Designing a minibinder against a BMC domain-containing protein

The target, a BMC domain-containing protein: MGKSYGFIEIPSTSAAITALDIMLKTADVEFVTWEKKLGGRLVTVVIQGTVSAVTEAVEAASQKSIKDIVAKAIIANPHEEIVKMVELSASRL

The starting minibinder, 89 residues long: SRRERLKRLYYEQMRIVEEFKEEKRREAAAGIPINATVDVNVNPEDDVDLEEVFRAVLNLLKIVEINAKTPALKEAARKLIAISEEALQ

Co-folded model of the target and the binder:
């Protein structure tokens, strides 16, 4: 079982930070990176872990976030192109 | 206008997303392990910023293009990504 990514896209920086805290407290997942667009009005948060841990974390954030998430995704055993995109983002932190 | 173009493209994006979700539902029903799931929780008509939603769904299309198994769906996603990125410039 390889590592999986979880993505959450949320329309504020503060909501994104709160959602990340929820995810980290809900399951055995790690923060990988985030991307802020539109001056922080659209934030993508990326976590990693097992597929089940990531799924649980993303669902908890979706239910408990102080702002409605715009979009979410879960990627099991991510393709190398996805890994490259995520690692590039992380390297710029 | 730019807004009208983004809105039309957004609905095209959503058709692709829904086709992908249907592909993954069929795979799950057939006992095939699902490689990715995506979901969109907002409508641009519902008091949200169109560009925020457009960019969020565009990010999901990139996941769809890579993870879709249906060749026609992969190609549709690829083409719409290119058009969508040009529309943002």
């Amino acid at each position: 079982m390889g590592k999986s990514y979880g993505f959450i896209e949320i329309p504020s920086t503060s909501a994104a930070i709160t959602a990340l805290d929820i995810m980290l407290k809900t399951a055995d997942v790690e923060f990988v990176t985030w991307e802020k667009k539109l001056g922080g009005r659209l934030v993508t948060v990326v976590i990693q872990g097992t597929v089940s841990a990531v799924t649980e974390a993303v669902e908890a954030a979706s239910q408990k976030s102080i702002k409605d998430i715009v979009a979410k995704a879960i990627i099991a055993n991510p393709h190398e192109e996805i890994v490259k995109m995520v690692e590039l983002s992380a390297s710029r932190l | 206008s730019r807004r009208e173009r983004l809105k039309r493209l957004y609905y095209e994006q959503m058709r692709i997303v829904e086709e992908f979700k249907e592909e993954k539902r069929r795979e799950a029903a057939a006992g095939i392990p699902i490689n990715a799931t995506v979901d969109v929780n907002v409508n641009p008509e519902d008091d949200v910023d169109l560009e925020e939603v457009f960019r969020a769904v565009l990010n999901l299309l990139k996941i769809v293009e890579i993870n879709a198994k249906t060749p026609a769906l992969k190609e549709a996603a690829r083409k719409l990504i290119a058009i969508s990125e040009e529309a943002l410039q």

The site lies along a target strand and the surface beside it. Binder N35, T37, D39 and N41, in and around the binder's first strand, form backbone hydrogen bonds with target A76, I74, K72 and V70, respectively. The binder's second helix covers a largely hydrophobic surface that includes target L38, L42, V70, I75 and I82, along with the acidic E9.

All structures and outcomes here are computed, and none of these binders has been made or measured. Each round mutates the baseline, the best design up to that point.

Problem 1. Binder V38, in the strand, only grazes target K72 and A73. What does V38->W do?

Solution. It is predicted to impair binding. Tryptophan engages those residues no better than valine. The second helix gains some packing, but binder A36 and N41 lose theirs and D49 loses its salt bridge to target R41, suggesting that the bulk shifts the binder.

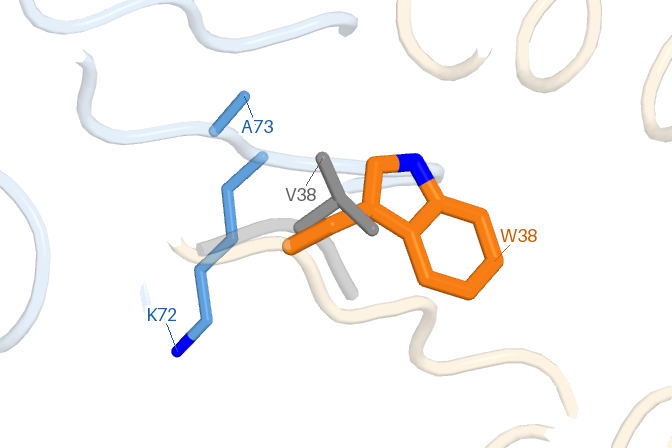
V38->W beside target K72 and A73, with the old side chain gray, the new one orange and target residues blue. Each close-up shows one of several predicted models, with close polar atoms joined by dashes; a bond that most other predictions lack is treated as absent in the text.

Problem 2. Binder A36, also in the strand, rests against target I75. How does A36->M fare?

Solution. The mutation is predicted to be deleterious. Methionine still meets I75, but binder I63 trades that residue for target I82, and binder N41 slips off target I69. The longer side chain may compete with the helix for space.

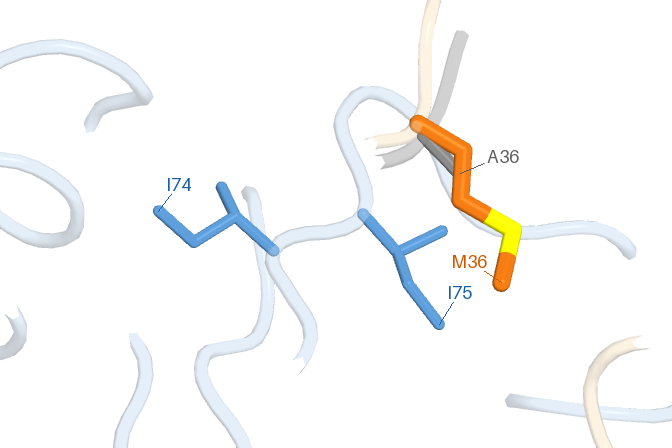
A36->M with target I74 and I75.

Problem 3. Binder D39 pairs its backbone with target K72 and also packs against that lysine. What follows from D39->Y?

Solution. Tyrosine is predicted to impair binding. Both contacts persist, while elsewhere binder L60 and I63 gain contacts and A36, N41 and D49 lose some. Removing a compact negative charge beside the lysine is a plausible cost.

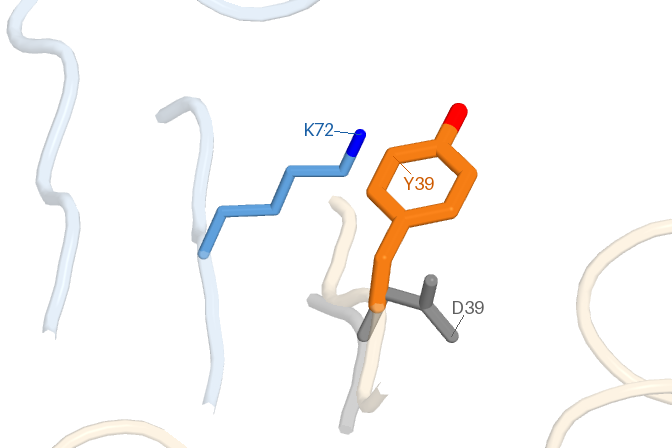
D39->Y with target K72.

Problem 4. Binder N41, in the loop after the strand, touches target I69 and bonds to the backbone of V70. What is the effect of N41->W?

Solution. It is predicted to be deleterious. No reliable bound arrangement emerges, so there are no new contacts to interpret. The rigid indole ring may be too large for this spot.

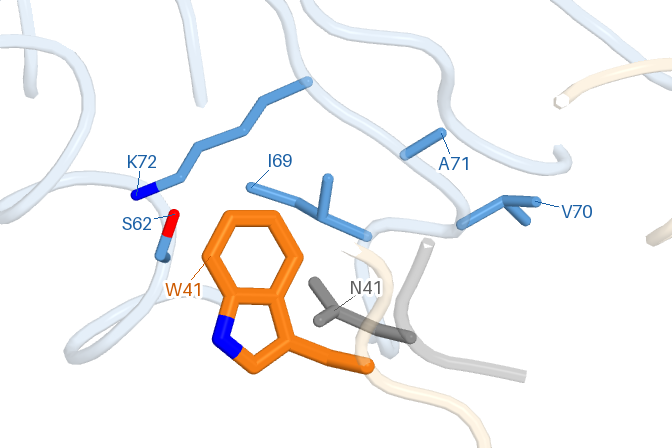
N41->W with target S62, I69, V70, A71 and K72.

Problem 5. Binder I34, in the loop before the strand, lightly brushes target A76. What happens with I34->Y?

Solution. This change is predicted to impair binding. Tyrosine makes no lasting contact with the target, and binder E51 loses its packing against target L38. The aromatic ring seems to find no suitable surface.

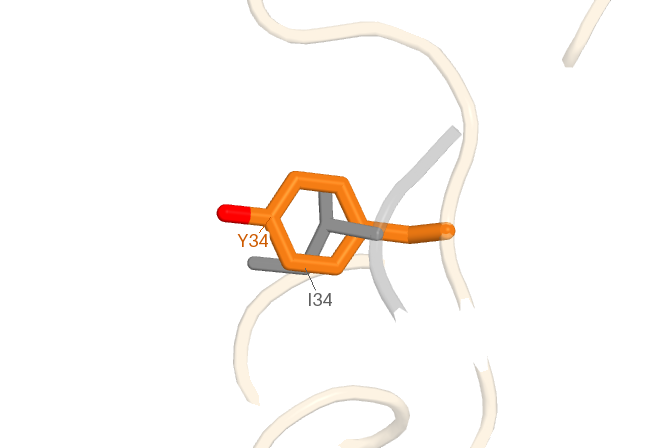
I34->Y, with no target residue near enough to draw.

Problem 6. With binder I34 again just reaching target A76, what does I34->M do?

Solution. It is predicted to be neutral, and the baseline keeps isoleucine. Flexible methionine does settle against A76, but covering so small a side chain apparently adds little.

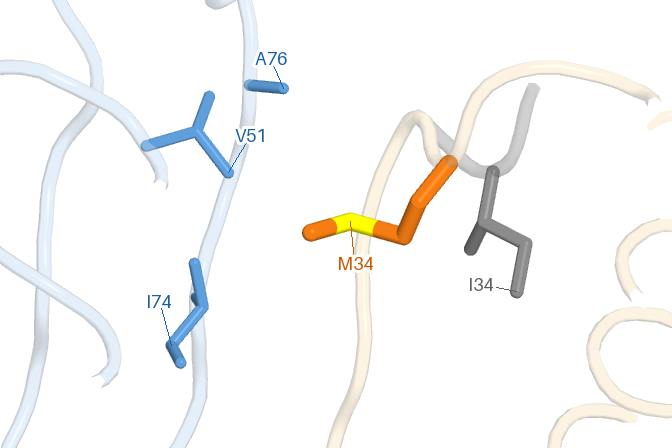
I34->M with target V51, I74 and A76.

Problem 7. Binder K24, in the first helix, has no consistent contact with the target. How does K24->L fare?

Solution. It is predicted to improve binding and joins the baseline. Leucine also stays off the target, yet binder T37 gains a hydrogen bond to the backbone of target I74, and binder L60 now meets target E9 and A73. The packing of binder A36 and N41 and the D49 salt bridge are lost. The benefit looks indirect: leucine may change the binder's internal packing and thus how it sits.

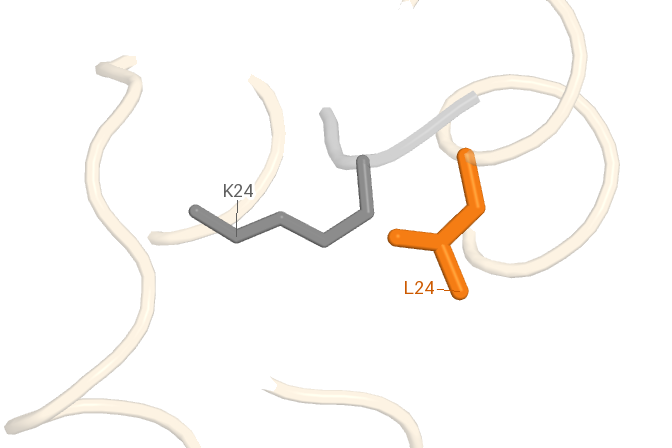
K24->L, with no target residue within drawing range.

Problem 8. Binder V17, in the same helix, also lacks a regular target partner. What comes of V17->L?

Solution. The swap is predicted to be neutral and is not kept. Leucine makes no stable target contact either. Binder T37 loses its newly gained hydrogen bond, with no evident net cost.

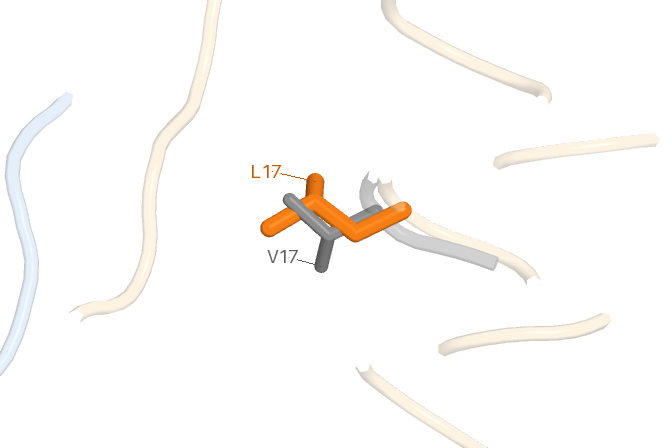
V17->L, with no target residue close enough to show.

Problem 9. Binder N35, in the loop entering the strand, shares a backbone hydrogen bond with target A76. What does N35->P do?

Solution. Proline is predicted to impair binding severely. The hydrogen bond survives, so the contacts do not explain the drop. Proline's ring restricts backbone angles and could strain the entry into the strand.

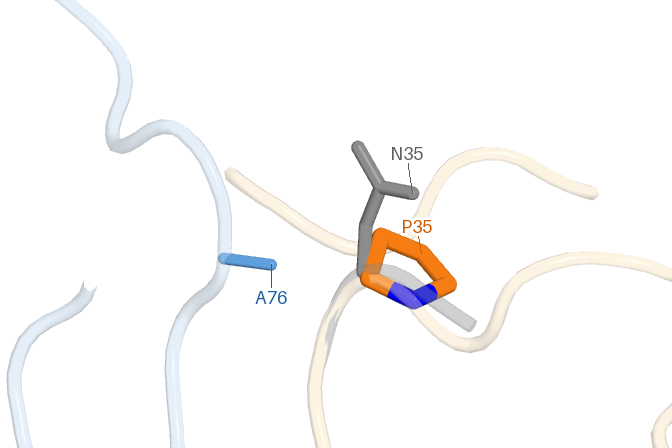
N35->P with target A76.

Problem 10. Binder T37 pairs with target I74 backbone to backbone, and its side chain also bonds to that residue's backbone. What is the effect of T37->V?

Solution. It is predicted to be deleterious. The pairing remains, but the side-chain bond disappears. Valine has nearly threonine's shape with a methyl in place of the hydroxyl, so the hydroxyl probably matters, although round 8 lost the same bond without a clear penalty.

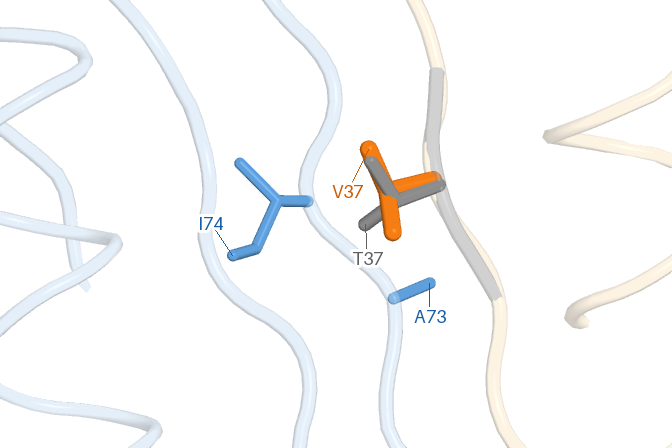
T37->V with target A73 and I74.

Problem 11. In the current baseline, binder N41 holds only its backbone bond to target V70. What happens with N41->L?

Solution. Leucine is predicted to be beneficial and is carried forward. It keeps the bond and packs against target I69 and K72. A medium aliphatic side chain likely suits the isoleucine and the lysine's hydrocarbon stem, where tryptophan may be too bulky.

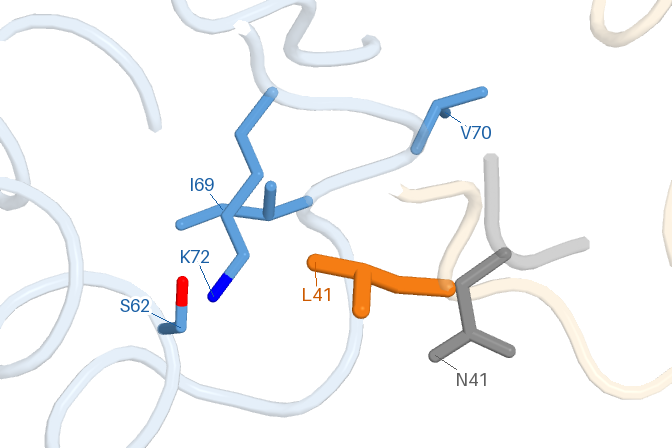
N41->L with target S62, I69, V70 and K72.

Problem 12. Binder D39 still lies against target K72 and pairs with its backbone. How does D39->E fare?

Solution. It is predicted to impair binding, even though glutamate retains both contacts and adds a salt bridge to K72. The contacts alone do not account for this. Ordering a longer side chain may cost more than the bridge returns, and the tyrosine result also fits a preference for a short residue.

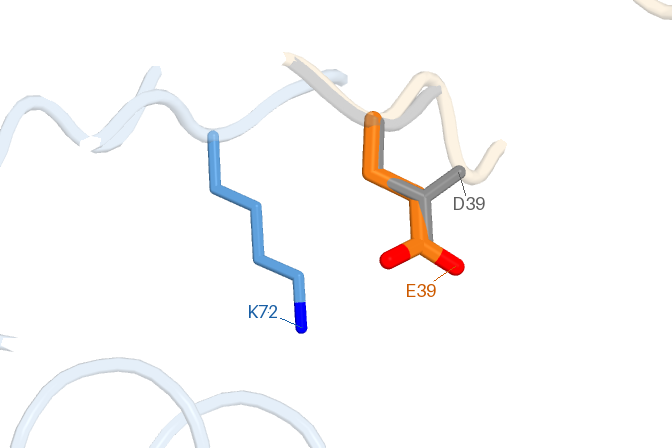
D39->E with target K72.

Problem 13. Binder V53, in the second helix, sits against target V70. What follows from V53->Y?

Solution. The mutation is predicted to be strongly deleterious. Tyrosine touches the same V70 and gains no partner. The contacts reveal no cause, but a large ring may crowd the space between helix and target strand.

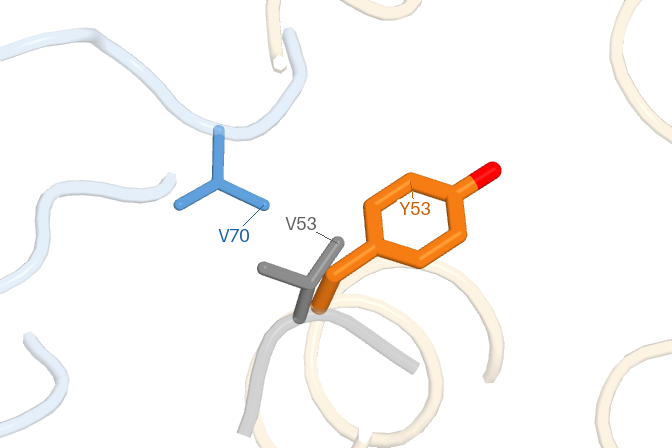
V53->Y with target V70.

Problem 14. Binder N59, in the second helix, now makes only glancing contact with target K37. What does N59->R do?

Solution. Arginine is predicted to improve binding and enters the baseline. It forms a salt bridge with target E35, which seems to outweigh its closeness to the positive K37. Binder T37 gains packing against target I74, and binder N67 engages target I82 and the A76 backbone. In exchange, binder E52 loses its bridge to target R41, and binder L60 leaves target K72.

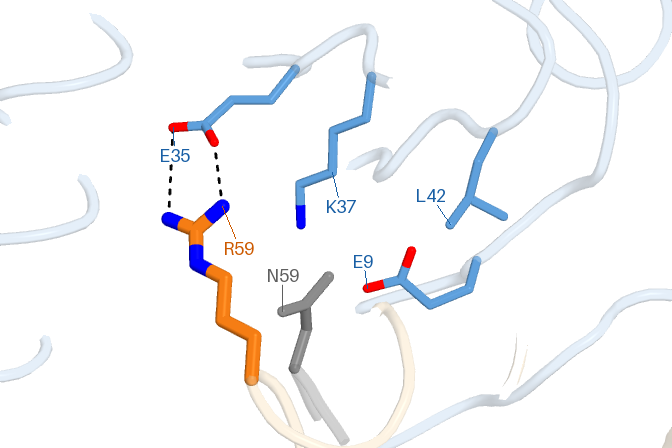
N59->R with target E9, E35, K37 and L42.

Problem 15. Binder E23, in the first helix, has no persistent target contact, while V57, in the second, skims target V70 and A71. What comes of E23->Q + V57->H?

Solution. Together they are predicted to be beneficial, and both are kept. Q23 remains off the interface, while H57 hydrogen-bonds to target E9 and packs against V70. Binder V38 and L41 gain packing on target A73 and V70, respectively, as binder V53 leaves V70 and L60 leaves A71. Histidine's polar ring plausibly suits this mixed surface, but neither mutation is tried alone, so the credit cannot be assigned.

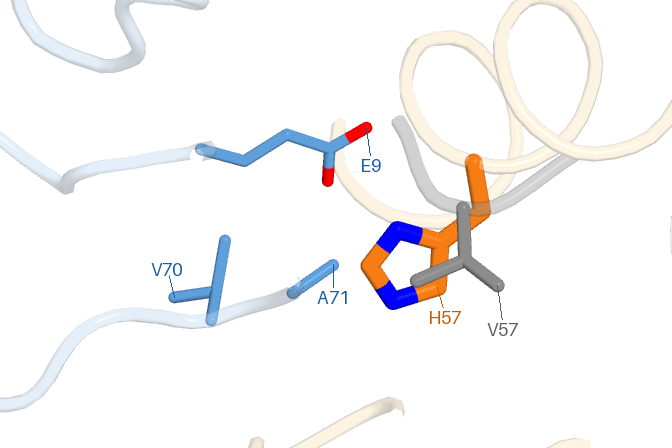
V57->H with target E9, V70 and A71.

Problem 16. Binder D39 retains its backbone bond and packing with target K72, and binder A56, in the second helix, now scarcely reaches target E9 and L42. What happens with D39->E + A56->R?

Solution. The pair is predicted to impair binding greatly, and the modelled complex is too uncertain to read. D39->E is already unfavorable on an earlier baseline. Arginine may add crowding beneath the helix, but its share is not isolated.

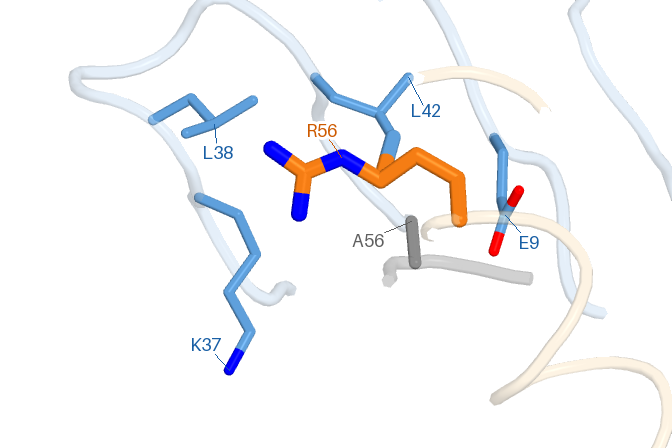
A56->R with target E9, K37, L38 and L42.

Problem 17. Binder N67, in the second helix, packs against target I75 and I82 and hydrogen-bonds to the backbones of A76 and H79. How does N67->T fare?

Solution. It is predicted to be highly deleterious. Only the I75 contact remains. Shorter, branched threonine probably cannot reach the target loop as asparagine's amide does.

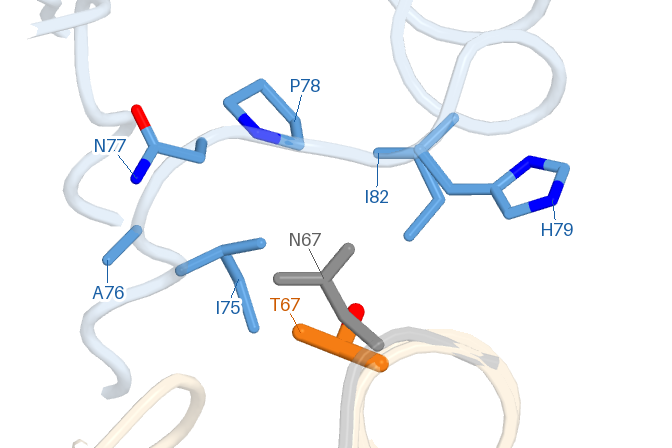
N67->T with target I75, A76, N77, P78, H79 and I82.

The best design is the baseline from round 15, carrying E23->Q + K24->L + N41->L + V57->H + N59->R. It is predicted to bind far better than the start, and its interface is modelled with confidence.

Its sequence is: SRRERLKRLYYEQMRIVEEFKEQLRREAAAGIPINATVDVLVNPEDDVDLEEVFRAHLRLLKIVEINAKTPALKEAARKLIAISEEALQ

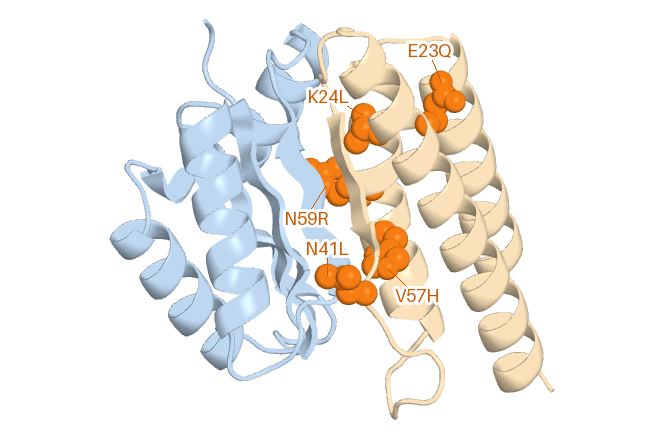
The final complex, with the target pale blue, the binder pale orange and the side chains that differ from the start as orange spheres.

For this target, the predictions favor a binder strand that pairs with the backbone from target V70 to A76, through binder positions 35, 37, 39 and 41. They prefer threonine at 37 for its hydroxyl, short aspartate at 39 beside target K72, and leucine at 41 against target I69, V70 and K72.

On the second helix, they favor hydrophobic L60, I63 and I66 over the surface formed by target F7, A73, I75, I82 and M85, though these binder positions were never varied. Around them belong polar groups with the reach to meet a partner: arginine at 59 for target E35, asparagine at 67 for the backbones of target A76 and H79, and histidine at 57, introduced together with Q23, for target E9. Away from the interface, leucine is preferred at binder position 24.

The predictions argue against large aromatics at binder positions 34, 38, 39, 41 and 53, proline at 35, methionine at 36, threonine at 67, and glutamate at 39, alone or with arginine at 56.